# Minibinder mutations against a Thalassovita DUF6362 protein

The surface that the binder covered was made up of several helices and an adjoining loop, with both hydrophobic and charged side chains. It belongs to a DUF6362 domain-containing protein from Thalassovita. All structures and binding outcomes described here were computed, and none was measured.

Target sequence: MTDWTRARVADRLDLAAEVMRALPPVRPQGYISTWPAYLHSFADQVGQEAKLKRPLPSPRMITEADEAMLWLRWVDKDIGQILWARANRKPWKGICWEQGISRATANRRHEYGLAVIVWRLNGMVPPKKRSMEYVIERTR

Starting 65-residue binder: GEEKEKAIEKAIIEIIQIIIKYGDKIIELIKNPEVKGEDLLFLIKLLIDFMLDEIEDVIDRLKRQ

Computed backbone of the complex, before any changes:
């Protein structure tokens, strides 16, 4: 029995950000790219050097990261940018600066984005006429 | 100088790698049957924004050197 919480969604987004930065341009599973061979070969050399210095993400981690990325379709673009930025450990100051919002507003939108994802993972759609607080309070 | 030129070349390689990585993700997204219409356009735009954020990070690190 799996029970989604805002914290669990945040943890999965954190993992997704780590996986995305660790991925090479060509996945070990033989993913086929339409990019020109020259660019592929050049990028592969750089990526292979990085892989030798860091562990390659497991296939399960890659699958989970891909799934978490798809969750971002459920939130507004500005909120998705906040969620991803925080998953990448971007300081709140930078996020607030880029979006022109207060720290309080950024925190509220972050919590709301997590809550929207929890609703959708539970098979529900957050009501558009209800406040952000209403949506957040109905999640754990 | 020579050290600066090496740093710029490394940054260019990193940027190319980022572009290829996100291009491949966009292609995966286009092939995903669960994502259609306006959702697809939204996620493509979001991935492009993420790609640009990563590229900006590379440029920012270069400026600090």
């Amino acid at each position: 029995m799996t029970d989604w919480t805002r914290a669990r969604v945040a943890d999965r987004l954190d993992l997704a950000a780590e996986v995305m930065r660790a991925l090479p341009p060509v996945r070990p599973q033989g993913y086929i790219s339409t990019w020109p061979a020259y660019l592929h070969s050049f990028a592969d050399q750089v990526g292979q050097e990085a892989k030798l210095k860091r562990p390659l993400p497991s296939p399960r981690m890659i699958t989970e990261a891909d799934e978490a990325m798809l969750w971002l379709r459920w939130v507004d673009k500005d909120i998705g940018q906040i969620l991803w930025a925080r998953a990448n450990r971007k300081p709140w100051k930078g996020i607030c600066w880029e979006q022109g919002i207060s720290r309080a507003t950024a925190n509220r939108r972050h919590e709301y984005g997590l809550a929207v994802i929890v609703w959708r993972l539970n098979g529900m759609v957050p009501p558009k006429k209800r406040s952000m607080e209403y949506v957040i309070e109905r999640t754990r | 100088g020579e050290e600066k030129e090496k740093a710029i070349e490394k940054a260019i390689i990193e940027i190319i790698q980022i572009i290829i990585k996100y291009g491949d993700k966009i292609i995966e997204l286009i092939k995903n049957p669960e994502v259609k219409g306006e959702d697809l356009l939204f996620l493509i735009k979001l991935l492009i924004d993420f790609m640009l954020d990563e590229i900006e990070d590379v440029i920012d690190r270069l400026k600090r050197q």

Each variant was built on the running best and compared with it. Mutations always refer to the binder.

## Q17M

There was reason to expect that Q17M made binding much stronger. In the binder's first helix, glutamine had rested against target P25 and V46. Methionine kept both, added V26, R27 and A43, and formed a backbone hydrogen bond with V26 as the pose shifted. A flexible, nonpolar side chain probably suited this mostly hydrophobic site between loop and helix. The variant became the running best.

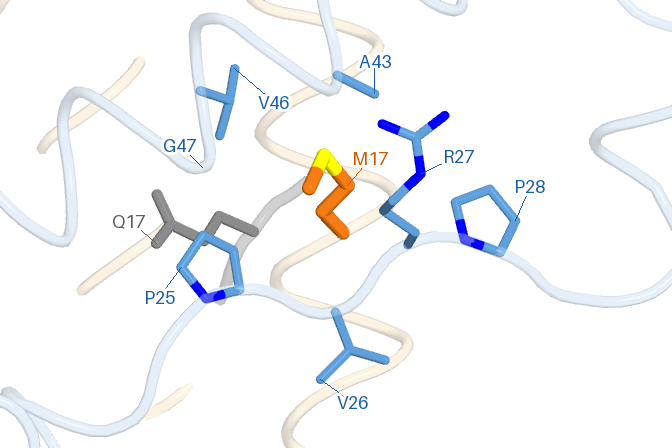
Q17M, with the old side chain in gray, the new one in orange, and target residues including P25, V26, R27, A43 and V46 in blue. Here and below, any dashes link polar atoms that lie close in one sampled model; the description keeps to bonds found in a majority of the models.

## Y22M

Carrying Y22M, the modelled complex appeared more stable than the running best. Tyrosine, in the first helix, had only grazed target M20, whereas methionine packed against it, perhaps because a flexible chain fitted more easily than a ring. Binder M17 lost its contacts with target V26, but the mutation was carried forward.

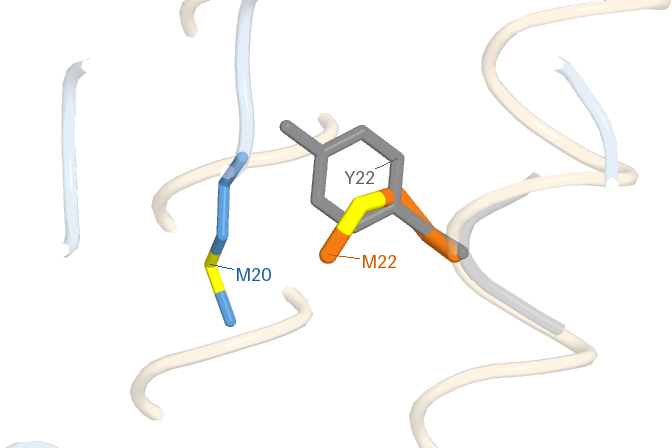
Y22M beside target M20.

## E9I+D24N+F50I

E9I+D24N+F50I was a probable improvement in predicted binding. In the first helix, I9 added target Y38 to the F42 contact that glutamate had made, while N24 gave up aspartate's salt bridge with target R27. In the second, I50 kept phenylalanine's contacts with target M20 and W84 but lost R21 and N88. Binder M17 also regained target V26.

Isoleucine plausibly suited the aromatic patch better than glutamate, though this variant could not assign credit to any one mutation. All three were carried forward.

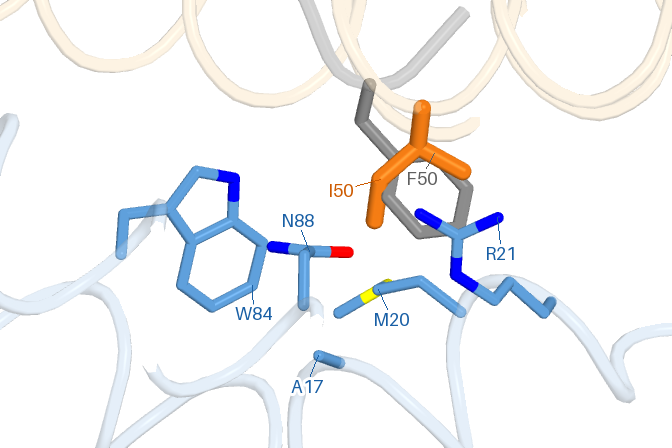
F50I among target A17, M20, R21, W84 and N88.

## K45A

With K45A, predicted binding stayed put. This second-helix lysine had only brushed target Q81, and alanine made no lasting contact, so there was apparently little to lose. The running best was kept.

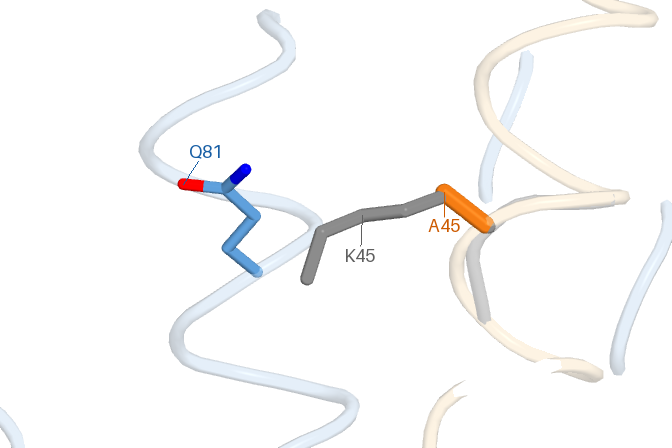
K45A near target Q81.

## N24D

There was reason to expect that N24D left binding neither stronger nor weaker. Both side chains just skimmed target V26, and the earlier salt bridge with target R27 did not return. This reversal suggested that D24N had contributed little to the triple mutant's gain. N24 stayed.

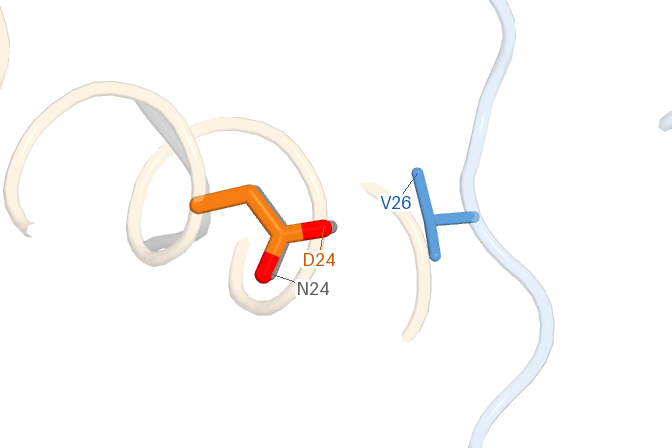
N24D near target V26.

## L43Q

Carrying L43Q, the modelled complex appeared far less stable than the running best. Leucine, in the second helix, had packed against target R73. Glutamine met target L15 instead, in a shifted pose where binder M17 lost its hydrogen bond to target V26. A nonpolar side chain here may have helped hold the binder in register. The mutation was dropped.

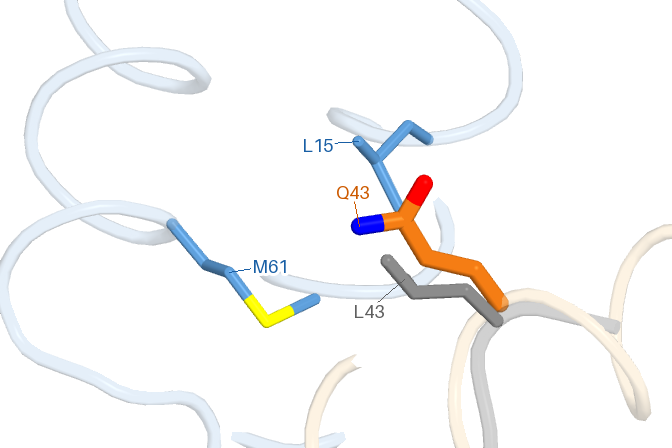
L43Q with target L15 and M61, the old binder laid onto the new pose.

## E38Q

E38Q was a probable wash for predicted binding. Glutamate and glutamine alike made only glancing contact with target K77 from the second helix, so the charge seemed to matter little. E38 stayed.

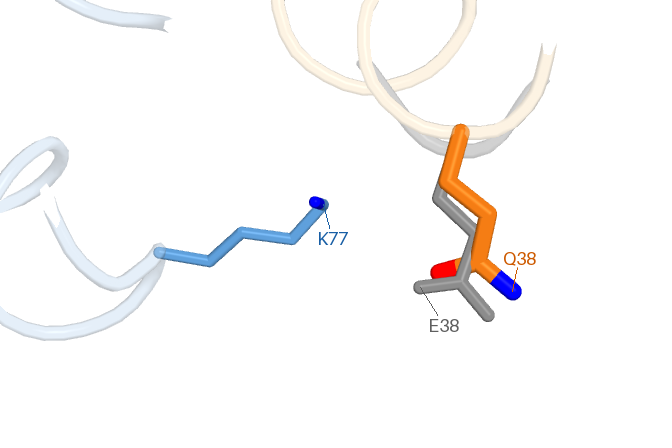
E38Q near target K77.

## D39P

With D39P, predicted binding held level. Proline, early in the second helix, kept the packing on target R73 but lost aspartate's salt bridge with K77. Binder E34 and E38 formed salt bridges with target R73 and K77 respectively, possibly compensating, while binder M17 and K21 lost hydrogen bonds. The mutation was not adopted.

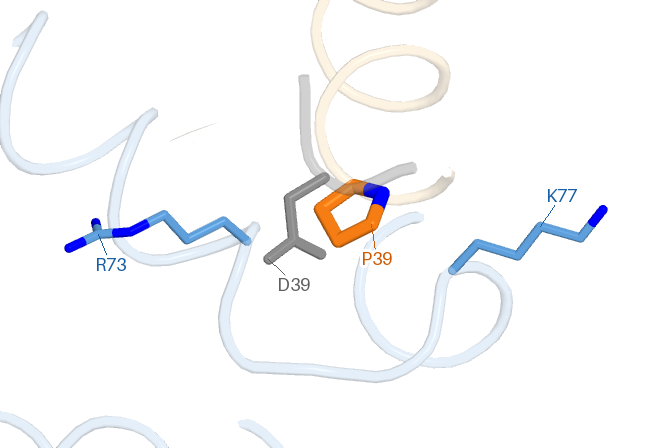
D39P beside target R73 and K77.

## K10H

There was reason to expect that K10H made no real difference to binding. Like the first-helix lysine it replaced, histidine lay against target F42 and V46. A hydrogen bond to target E49 replaced the salt bridge, apparently an even trade. K10 stayed.

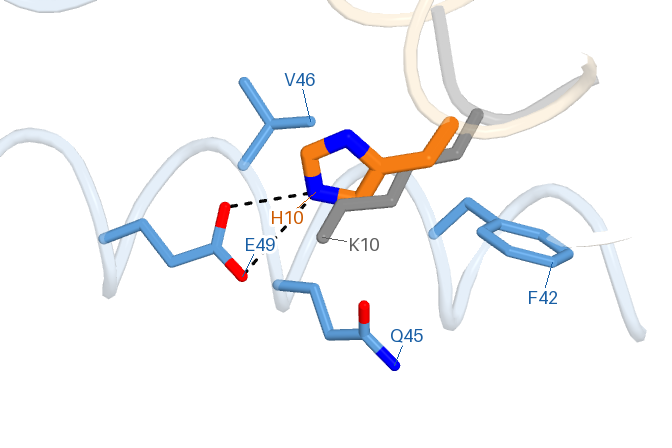
K10H with target F42, Q45, V46 and E49.

## L46F

Carrying L46F, the modelled complex appeared less stable than the running best. Leucine had packed from the second helix against target M69 and W84. Phenylalanine kept W84, including a hydrogen bond from the binder backbone, but exchanged M69 for L72, G80 and Q81. The rigid ring may have fitted poorly despite its wider reach. The mutation was dropped.

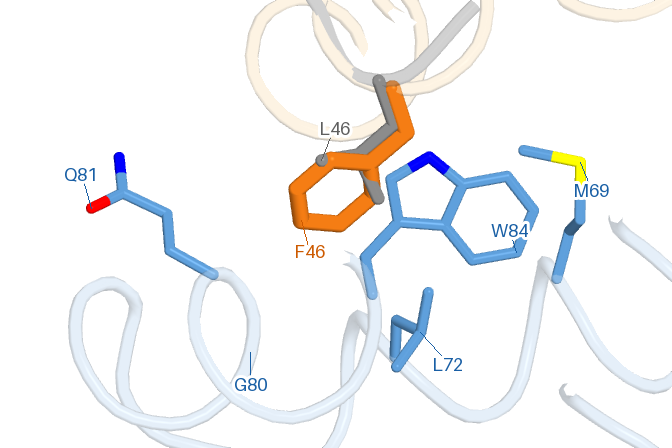
L46F among target M69, L72, G80, Q81 and W84.

## K10F

K10F came out as a probable wash in the prediction. Phenylalanine lost the salt bridge with target E49 but packed against F42, Q45, V46 and E49. Together with K10H, this suggested that the position did not need a positive charge. The running best was unchanged.

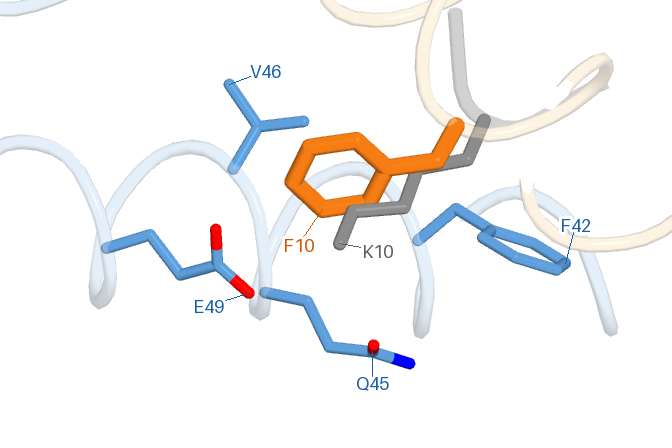
K10F with target F42, Q45, V46 and E49.

## F42W

With F42W, predicted binding went down. The binder's second-helix phenylalanine had lain against target K77, G80 and Q81, and tryptophan swapped Q81 for L72. Binder E34 and L43 both lost contact with target R73, so the larger ring may have nudged its neighbours out of place. The mutation was dropped.

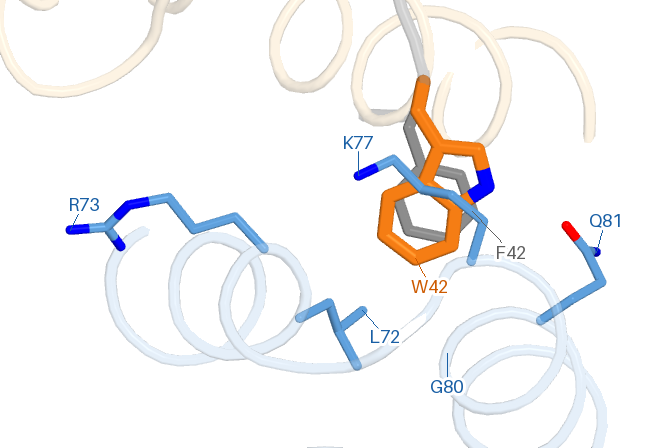
F42W among target L72, R73, K77, G80 and Q81.

## L43E

There was reason to expect that L43E made binding much weaker. Leucine had packed on target R73, but with glutamate the complex could not be placed reliably, leaving no new contacts to interpret. As with glutamine, losing hydrophobic character was the likely cause, and the nearby arginine evidently did not make an acid suitable. L43 stayed.

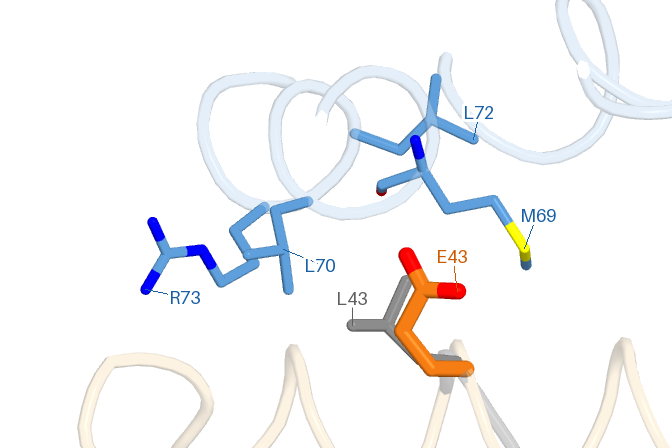
L43E laid onto the earlier design's pose, with target M69, L70, L72 and R73.

## L47V

Carrying L47V, the modelled complex appeared about as stable as the running best. The shorter valine kept the second helix's contact with target M20 but no longer reached M69. Binder M22, L46 and I50 picked up packing elsewhere, perhaps offsetting the loss. The mutation was not adopted.

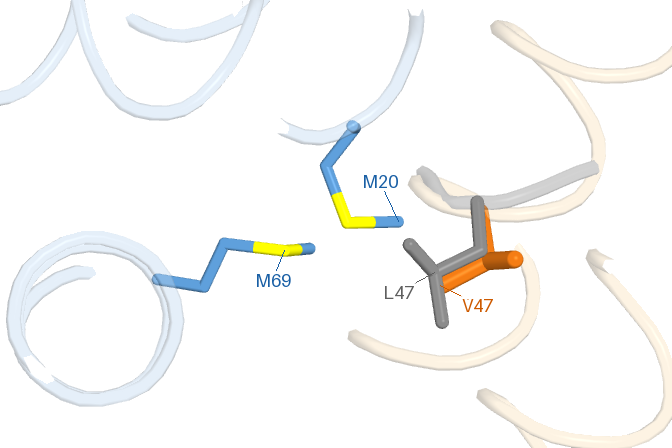
L47V beside target M20 and M69.

## K6L

K6L was a probable wash for computed binding. Lysine and leucine both rested on target F42 from early in the first helix, suggesting that lysine's hydrocarbon stem already did the job. K6 stayed.

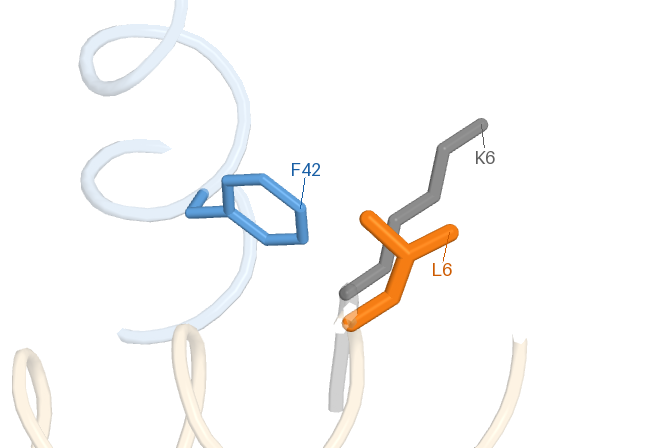
K6L beside target F42.

## K21L

With K21L, predicted binding fell. From the first helix, lysine had hydrogen-bonded to the backbone of target M20, R21 and L23 while packing on L23, P25 and V26. Leucine, whose side chain cannot donate hydrogen bonds, only packed on target P24 and P25, and binder M17 lost loop contacts too. Lysine's amino group probably secured the place where the target helix runs into the loop. The mutation was dropped.

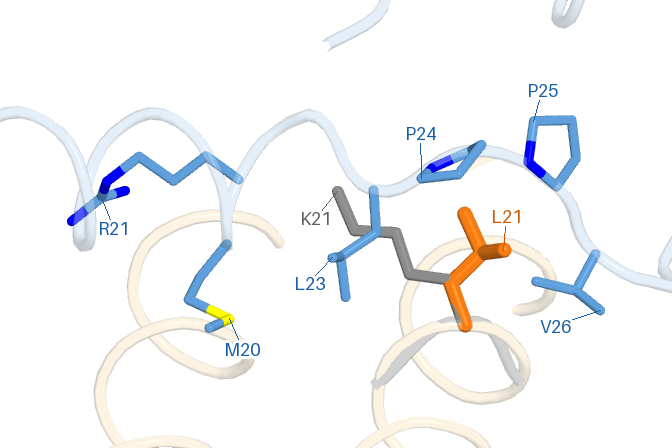
K21L with target M20, R21 and the L23 to V26 loop segment.

## K10E+L29V+D39E

There was reason to expect that K10E+L29V+D39E made binding weaker. Binder E10 kept target F42 but lost V46 and the salt bridge with E49. V29, in the first helix, lost leucine's faint contact with target L70, and E39 kept target R73 but lost the salt bridge with K77.

Each salt bridge had been dispensable in earlier variants. Losing both, or placing an acid near target E49, might explain the decline, but no cause was isolated. None of the three was kept.

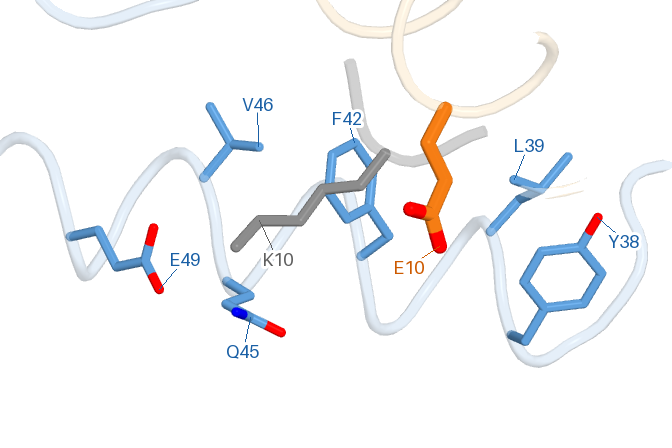
K10E with target Y38, L39, F42, Q45, V46 and E49.

## E14S

Carrying E14S, the modelled complex appeared no more or less stable than the running best. Serine preserved the first-helix glutamate's contact with target V46, although binder K10 lost its own. Neither length nor charge seemed important here, and E14 stayed.

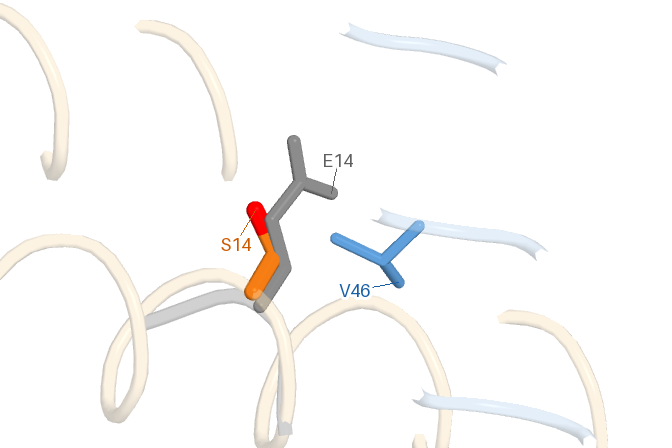
E14S beside target V46.

## M17T+N24W+E54Y

M17T+N24W+E54Y was a probable impairment of predicted binding. Threonine made no consistent contact where methionine had reached target P25, V26, R27, A43 and V46. Binder W24 packed on target V26, which asparagine had only skimmed, while Y54 in the second helix loosened glutamate's contact with target R21. Losing methionine was a plausible cause given the Q17M result, but the mutations were not separated. All three were dropped.

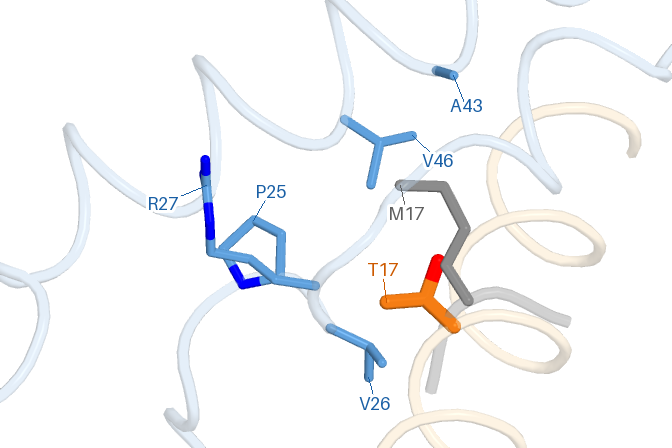
M17T with target P25, V26, R27, A43 and V46.

## The best design

The best design overall was E9I+Q17M+Y22M+D24N+F50I. It had a confidently modelled interface and was predicted to bind far better than the starting binder.

Final sequence: GEEKEKAIIKAIIEIIMIIIKMGNKIIELIKNPEVKGEDLLFLIKLLIDIMLDEIEDVIDRLKRQ

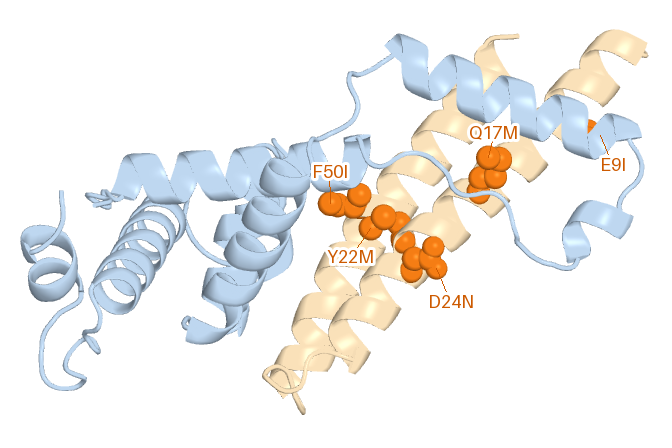
The whole final complex, with the target in pale blue, the binder in pale orange and the side chains that differ from the start as orange spheres.

## What the predictions favored

On the binder's first helix, the predictions favored a long, flexible, nonpolar side chain at position 17, reaching the target's P25 to R27 loop and A43 and V46. They also favored lysine at 21 to bond with the target backbone, and methionine over tyrosine at 22, near target M20. Isoleucines at 9 and 50 met aromatic target residues, but were only tested together.

On the second helix, they favored leucine at 43 against target R73, and polar or acidic replacements there were the costliest changes. Phenylalanine at 42 and leucine at 46 appeared to be large enough already, so bulkier side chains were best avoided at both.

Binder positions 6, 10, 14, 24, 38, 39, 45 and 47 tolerated the single substitutions tried, with no clear gain. Overall, the predictions rewarded well-fitted hydrophobic packing and hydrogen bonds to the target backbone more than added bulk or any one salt bridge.